Biochemist: The target is a bacterial protein containing a regulator of ribonuclease activity B domain, and the binder is a nanobody.

Target sequence: MDNIPNKNITIEQLDEMFSNIAEQGQWDLSQPLLWGYFFTDNDLNKLELAMPKIQAMGYSVVGIFQAEKEDVNEPDLFFLHVEKPEIHDSKSLDKRNDEFYIFAYQNGLDSYDGMDVGPVAQ

Starting nanobody: EVKLVESGGGLVQPGGSLRLSCAASGFTFSRYRMGWYRQTPGKQRDLVADIGSSGGTNYGDSVKGRFTISRDNTKNTVYLQMNSLKPEDTAVYYCARYDFYRGSFTIYWGQGTQVTVSS

Co-folded model of the target and the binder:
């Protein structure tokens, strides 16, 4: 029950996501796609320290960028964006998400913010 | 709160060029894959191009080599440079934000801008 810290993306939600992607028909899920993964923290230094660790796990670092504030008084929030070409279904992506929820927790990051996907760049 | 505002549409002769812009606000622009779609009356919206946060691009077959998508994350803007325009490119062009919120894939649409290519 509590072995995956702060998990909020469920396999049922991933099933819906894959169904919607397949319905659109513009990406071939049987081929490698470029999966992006996002981590957040208020402390830029924590993300910078985590960067070489996730690179060592085989991910390419796209960069760190700052979230847009809706109110100037909101605290700073940063995203670490990494990518890897992979083939996923709901089960494999759920396992990947679990790995990243654990990674965020072990590195003291505020959260793993989830993923996006697109074609491998040519 | 989330806004996508297209501009740059208009009337142009075949062979001409236009540059569309989409100004985004109300969300963290750099977090999202963005795109352009187009629609003619009575048809579904078709992918023109999309661009990931890292700059990787993807194009519909009918526009490859003629259209170029780009983004400026410092200006929260995505662009579509359209060259060698043909009458078949006549459509309403929509800015799109791809949304993978809570594992649900949806597209957030702008209001659209008309492009008309005629002699």
């Amino acid at each position: 029950m509590d072995n995956i810290p702060n998990k909020n993306i469920t396999i049922e939600q991933l099933d819906e996501m894959f169904s919607n992607i397949a319905e659109q028909g513009q990406w071939d899920l049987s081929q490698p796609l470029l999966w992006g993964y996002f981590f957040t923290d208020n402390d830029l230094n924590k993300l910078e320290l985590a960067m070489p660790k996730i690179q060592a796990m085989g991910y390419s670092v796209v960069g760190i960028f700052q979230a847009e504030k809706e109110d100037v008084n909101e605290p700073d929030l940063f995203f670490l964006h990494v990518e890897k070409p992979e083939i996923h279904d709901s089960k494999s992506l759920d396992k990947r998400n679990d790995e990243f929820y654990i990674f965020a927790y072990q590195n003291g990051l505020d959260s793993y913010d989830g993923m996006d996907v697109g074609p491998v760049a040519q | 709160e989330v806004k996508l505002v297209e501009s740059g549409g208009g009337l142009v002769q075949p062979g001409g060029s236009l540059r569309l812009s989409c100004a985004a606000s109300g969300f963290t622009f750099s977090r999202y894959r963005m795109g352009w779609y187009r629609q003619t009356p009575g048809k579904q919206r078709d992918l023109v191009a999309d661009i990931g946060s890292s700059g990787g691009t993807n194009y519909g077959d009918s526009v490859k080599g003629r259209f170029t998508i780009s983004r400026d994350n410092t200006k929260n803007t995505v662009y579509l440079q359209m060259n060698s325009l043909k009458p078949e490119d006549t459509a309403v062009y929509y800015c799109a934000r791809y949304d993978f919120y809570r594992g649900s894939f949806t597209i957030y649409w702008g209001q659209g801008t008309q492009v008309t290519v005629s002699s």

How does this design sit on the target?

Structural biologist: Every structure and binding effect here is a computed estimate, presumably reasonable but not measured. With sequential rather than antibody numbering, CDR1 lies against the target's F65, and its R31 forms a salt bridge with target D113. In CDR2, S54 hydrogen-bonds to target E83. In CDR3, Y98, F100 and F105 gather around target W27. This is our first parent sequence, and a mutant replaces it only if predicted to bind better.

Biochemist: What is the verdict on F100→D in the binder?

Structural biologist: Detrimental, by prediction. The phenylalanine rests against target M17, W27, D116 and V117, whereas aspartate loses W27 and only grazes the others. A short, charged group probably suits neither the hydrophobic residues nor the acidic D116.

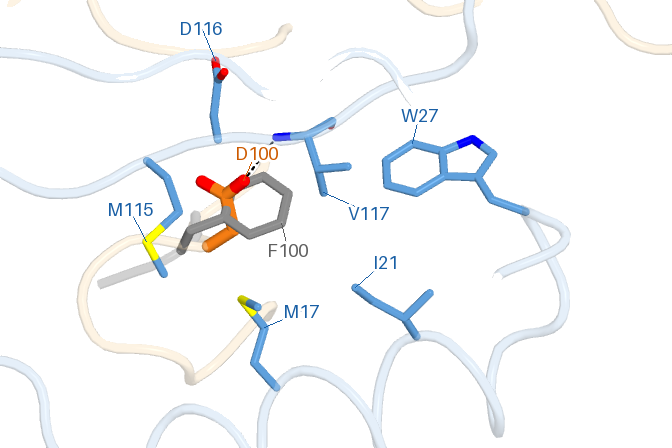
F100→D is shown with the old side chain gray, the new one orange, and target residues including M17, W27, D116 and V117 blue. The close-ups each come from a single predicted structure, whose polar contacts are dashed; a bond that most other predictions lack is treated as absent in the text.

Biochemist: If the binder carried Y98→Q, would binding get stronger?

Structural biologist: No, it is expected to weaken. Tyrosine lies against target W27 and hydrogen-bonds to Q26, while glutamine loses the bond and hardly reaches W27. The missing ring seems to outweigh a new contact between binder Y101 and target D113.

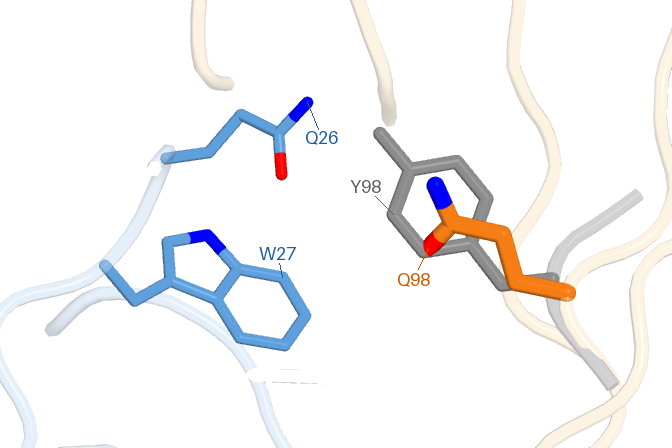
Y98→Q is shown with target Q26 and W27.

Biochemist: Does a mutant with R31→L and F100→L retain, exceed or fall short of the parent sequence's binding?

Structural biologist: It falls far short in the prediction, with no reliable placement on the target. The edits remove R31, which meets target F38, F65, F79 and D113, and the F100 ring beside target W27. Either loss could be responsible.

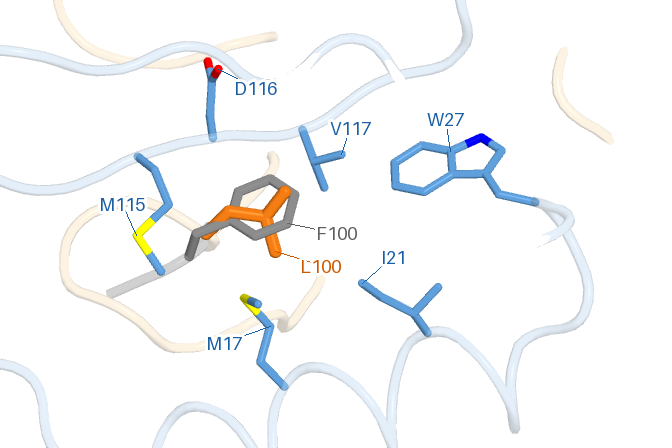
F100→L is shown with target M17, W27, D116 and V117.

Biochemist: Your verdict on S53→Y with T106→D?

Structural biologist: Predicted to be beneficial, so both enter the parent sequence. In CDR2, serine only brushes target H81, but tyrosine leans on it and hydrogen-bonds to target D116. In CDR3, aspartate bonds to target Q24, where threonine has no stable partner. Binder R33 also gains a salt bridge to D116, while T28 leaves target F65 and A67. Both edits add plausible interactions, so neither gets sole credit.

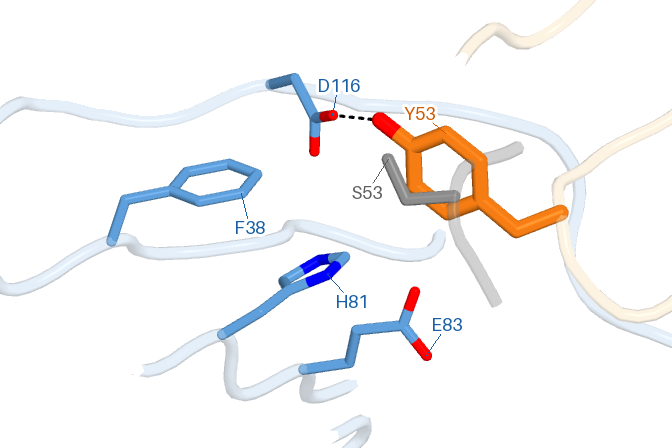
S53→Y is shown with target F38, H81, E83 and D116.

Biochemist: Would R33→Y strengthen binding?

Structural biologist: Yes, modelled binding gets stronger, and the edit is kept. This CDR1 arginine pairs with target D116 and touches V117 and G118. Tyrosine gives up the charge pair but lies along the whole stretch from D116 to P119. Broad contact with a flat ring apparently serves better here, even though binder F100 loses touch with target M17.

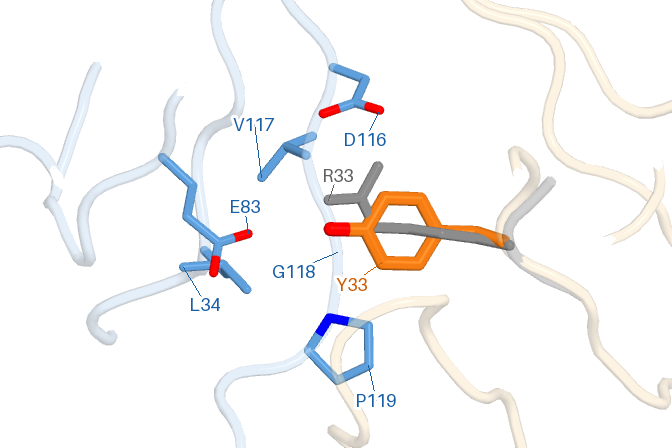
R33→Y is shown with target D116, V117, G118 and P119.

Biochemist: Does G103→L retain, exceed or fall short of the parent sequence's binding?

Structural biologist: It is predicted to fall far short. This CDR3 glycine sits lightly against target I9, Q13, L14, M17 and M115. Leucine presses on Q13, the nanobody shifts, and binder Y33 loses target D116 and V117. I infer that there is too little room for the side chain.

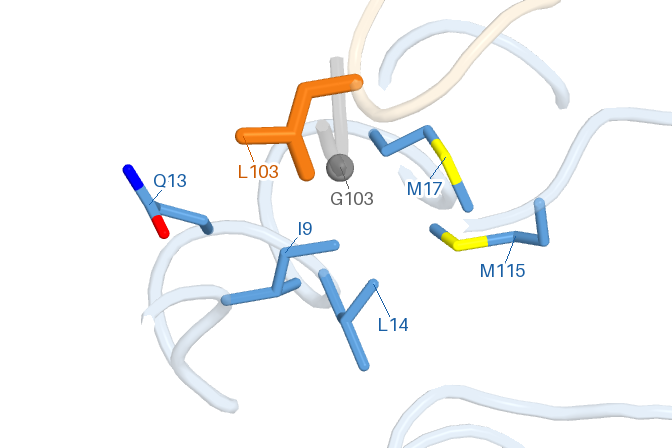
G103→L is shown with target I9, Q13, L14, M17 and M115.

Biochemist: What is the verdict on Y33→Q plus Y98→V?

Structural biologist: Strongly detrimental, as computed. Glutamine leaves the target's D116 to P119 stretch for W27, while valine loses the hold that Y98 has on W27. Binder L47 and N58 find new contacts around target Q26, but these apparently cannot replace the two rings. How the damage divides between the edits is unclear.

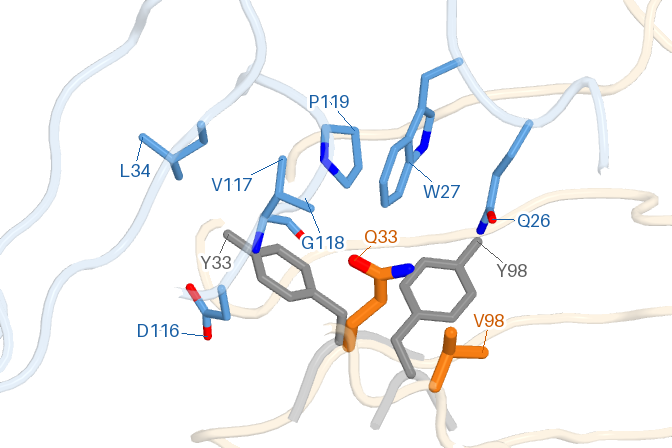
Y33→Q and Y98→V are shown with target Q26, W27 and D116 to P119.

Biochemist: If the binder carried G103→A, would it bind more strongly?

Structural biologist: No, predicted binding weakens. Alanine sits against target I9 and Q13, which glycine only skims. Added contact need not help: as with leucine, the likely problem is crowding, or perhaps a loop shape that only glycine adopts comfortably.

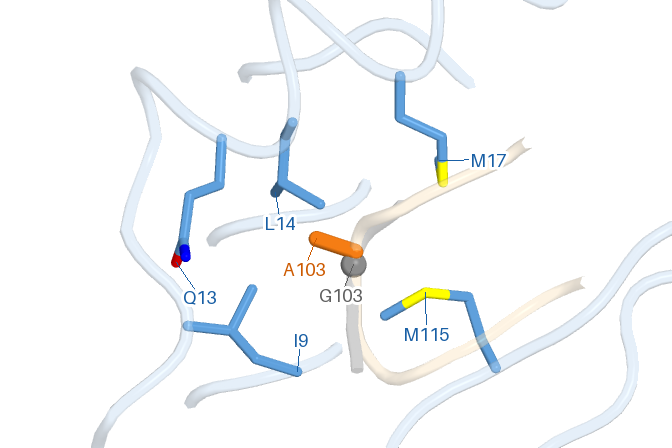
G103→A is shown with target I9, Q13, L14, M17 and M115.

Biochemist: Does Y98→F match, exceed or fall short of the parent sequence?

Structural biologist: It exceeds it in predicted binding and is carried forward. Both rings rest on target W27, and in this parent sequence the tyrosine no longer bonds to target Q26. Dropping an unpartnered hydroxyl may make the ring easier to bury. Framework residues Y37 and L47 also settle against target G25 and Q26, respectively, although binder D106 loses its bond to target Q24.

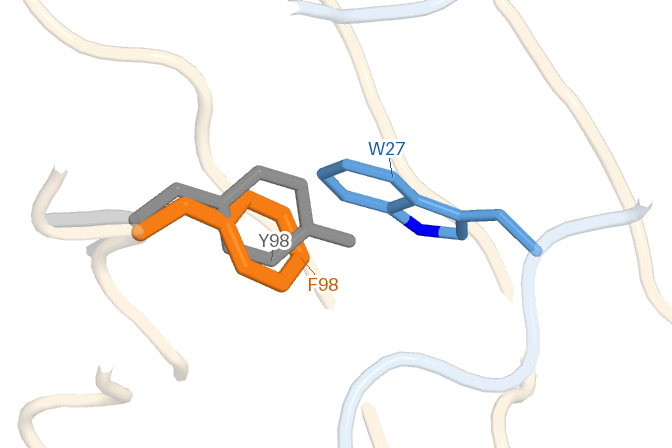
Y98→F is shown with target W27.

Biochemist: Your verdict on N58→M?

Structural biologist: Neutral in the prediction, so N58 stays in CDR2. Methionine makes firmer contact with target P119, which asparagine scarcely reaches, but binder Y53 loses a hydrogen bond to target H81. The changes may cancel, or both may be minor.

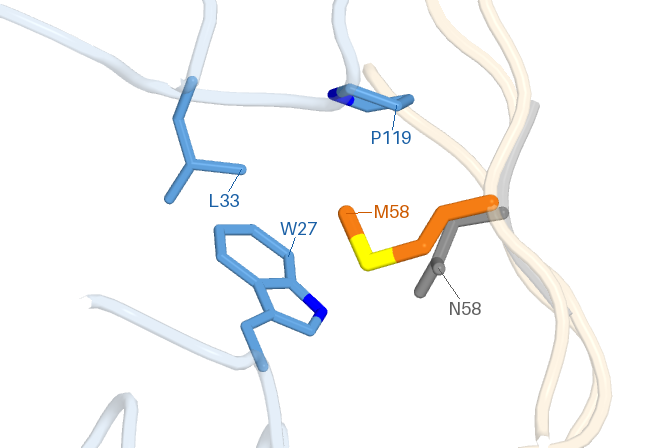
N58→M is shown with target W27, L33 and P119.

Biochemist: Would F98→I together with I107→L strengthen binding?

Structural biologist: No, it is expected to weaken greatly. Isoleucine at 98 loses target W27 and only grazes Q26, while leucine at 107, also in CDR3, loses target Q24. Binder Y37 comes away from target G25 too. Hydrophobicity without the matching shape seems insufficient, though I cannot separate the two edits.

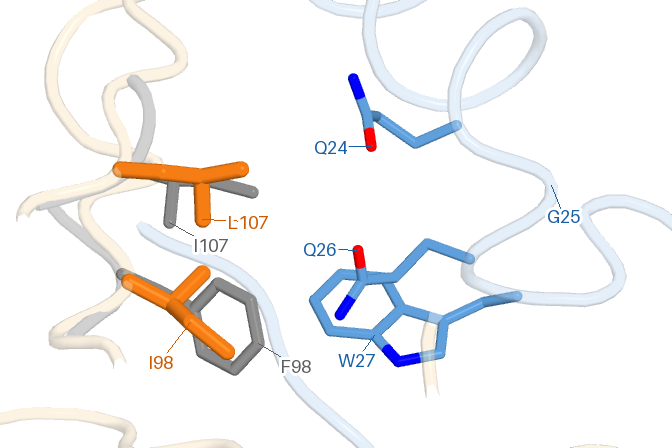
F98→I and I107→L are shown with target Q24, G25, Q26 and W27.

Biochemist: Does R102→K retain, exceed or fall short of the parent sequence's binding?

Structural biologist: It retains it, as modelled, and arginine stays. In the parent sequence this CDR3 residue forms a salt bridge with target D113, and lysine does the same, suggesting that either positive group serves. Binder R31 loses a hydrogen bond to target H81 at little apparent cost.

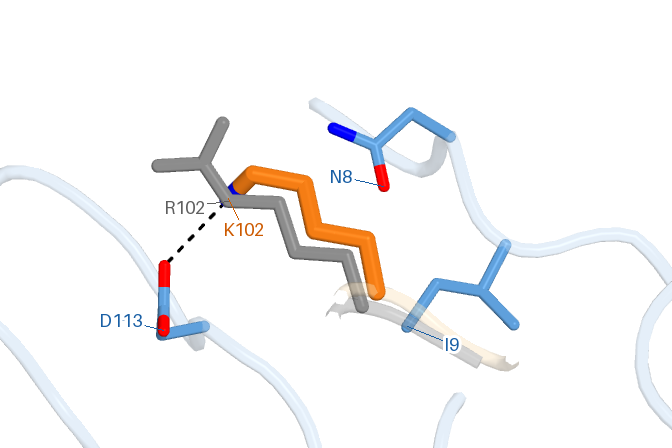
R102→K is shown with target N8, I9 and D113.

Biochemist: And the verdict on R102→N?

Structural biologist: Predicted to be strongly detrimental. Asparagine touches target I9 and G114 and hydrogen-bonds to the backbone of D113 and M115, but the salt bridge is gone. Elsewhere, binder Y33 loses target D116 and binder Y37 loses target G25. The new bonds apparently cannot make up for the missing charge and this wider rearrangement.

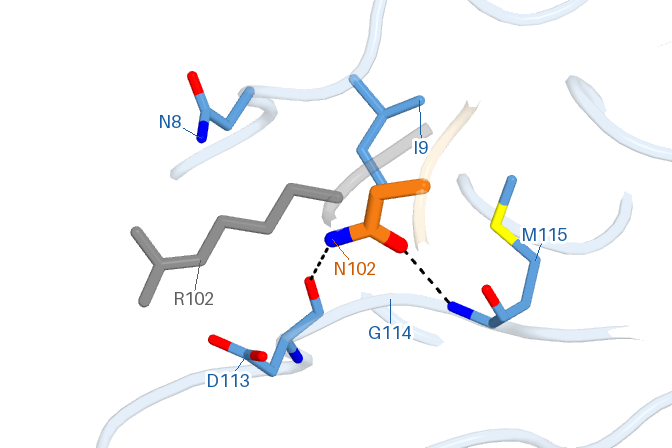
R102→N is shown with target I9, D113, G114 and M115.

Biochemist: If the binder carried R102→E and F105→T, would binding get stronger?

Structural biologist: No, computed binding is far weaker, and no dependable pose emerges. Glutamate puts a negative charge at the position that pairs with target D113, and threonine removes a ring that lies against target N20, I21, G25 and W27. Both are plausible causes, but there are no trustworthy new contacts to examine.

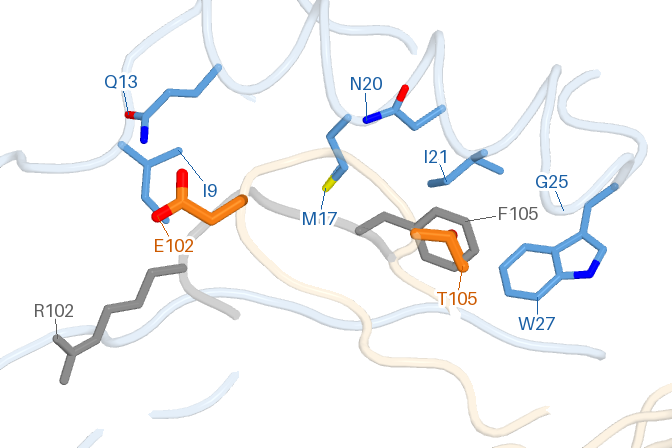
R102→E and F105→T are overlaid on the parent sequence's pose, with target residues including N20, I21, G25 and W27.

Biochemist: Does Y53→S with F98→Y match, exceed or fall short of the parent sequence?

Structural biologist: Its predicted binding falls far short. Serine keeps a hydrogen bond to target H81 but loses the packing there and the bond to target D116, while tyrosine at 98 still meets target W27. The nanobody shifts, returning its T28 to target F65 and A67. This fits an anchoring role for Y53 without proving it, since tyrosine is already the less favored ring at 98.

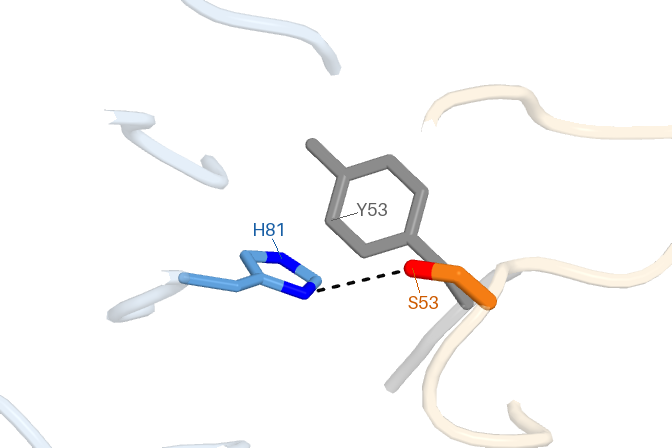
Y53→S is shown with target H81, the old binder overlaid on the new pose.

Biochemist: What is the verdict on R102→Y?

Structural biologist: Detrimental, by prediction. Tyrosine reaches target D113 but cannot form a salt bridge with it. The loss is smaller than with asparagine, yet both neutral replacements trail arginine and lysine, which points to positive charge as the useful feature.

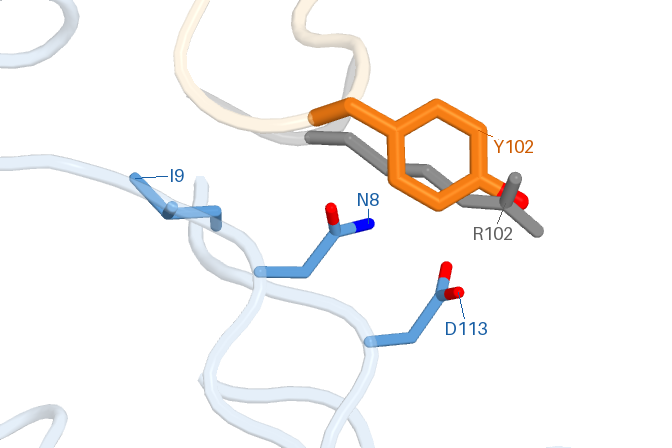
R102→Y is shown with target N8, I9 and D113.

Biochemist: Would S54→E make binding stronger?

Structural biologist: No, it is expected to stay about the same, so serine remains. Serine now hardly touches target E83, whereas glutamate brings a like charge close to it, and binder Y53 loses its bond to target H81. The contacts don't explain why this is tolerated.

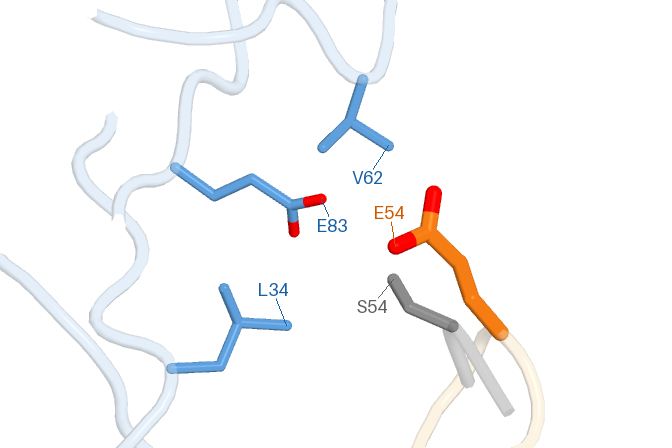
S54→E is shown with target L34, V62 and E83.

Biochemist: Which design comes out best overall?

Structural biologist: The one carrying R33→Y, S53→Y, Y98→F and T106→D. It is predicted to bind far better than the start, with a confidently modelled interface.

Its sequence is: EVKLVESGGGLVQPGGSLRLSCAASGFTFSRYYMGWYRQTPGKQRDLVADIGYSGGTNYGDSVKGRFTISRDNTKNTVYLQMNSLKPEDTAVYYCARFDFYRGSFDIYWGQGTQVTVSS

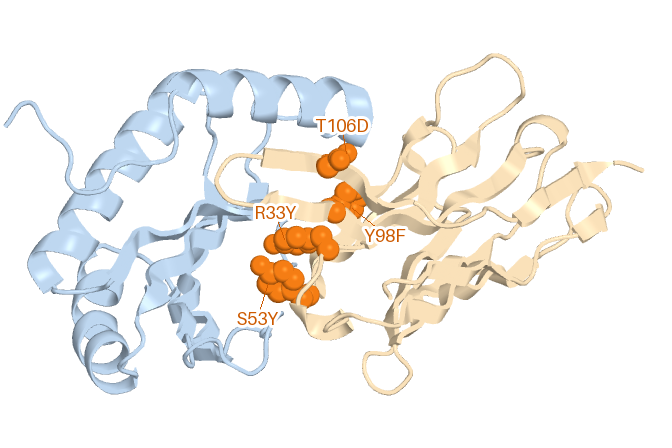
The final complex is shown with the target pale blue, the binder pale orange, and side chains that differ from the start as orange spheres.

Biochemist: So what does this target want from a binder?

Structural biologist: The predictions favor aromatic rings around target W27, supplied by binder F98, F100 and F105, with phenylalanine preferred to tyrosine at 98. They favor tyrosine at 33 along target D116 to P119, arginine or lysine at 102 facing target D113, and glycine at 103. Binder Y53 spans target H81 and D116, R31 meets target F65 and H81, and I107 and the framework hold target Q24 to Q26. The evidence for binder positions 31, 53, 105, 106 and 107 comes only from paired edits, so their individual worth is less certain. Positions 54 and 58 tolerate the replacements tried, without gain. The predictions argue against swapping the interface rings for polar or aliphatic side chains, removing the positive charge at 102, or adding even a methyl group at 103.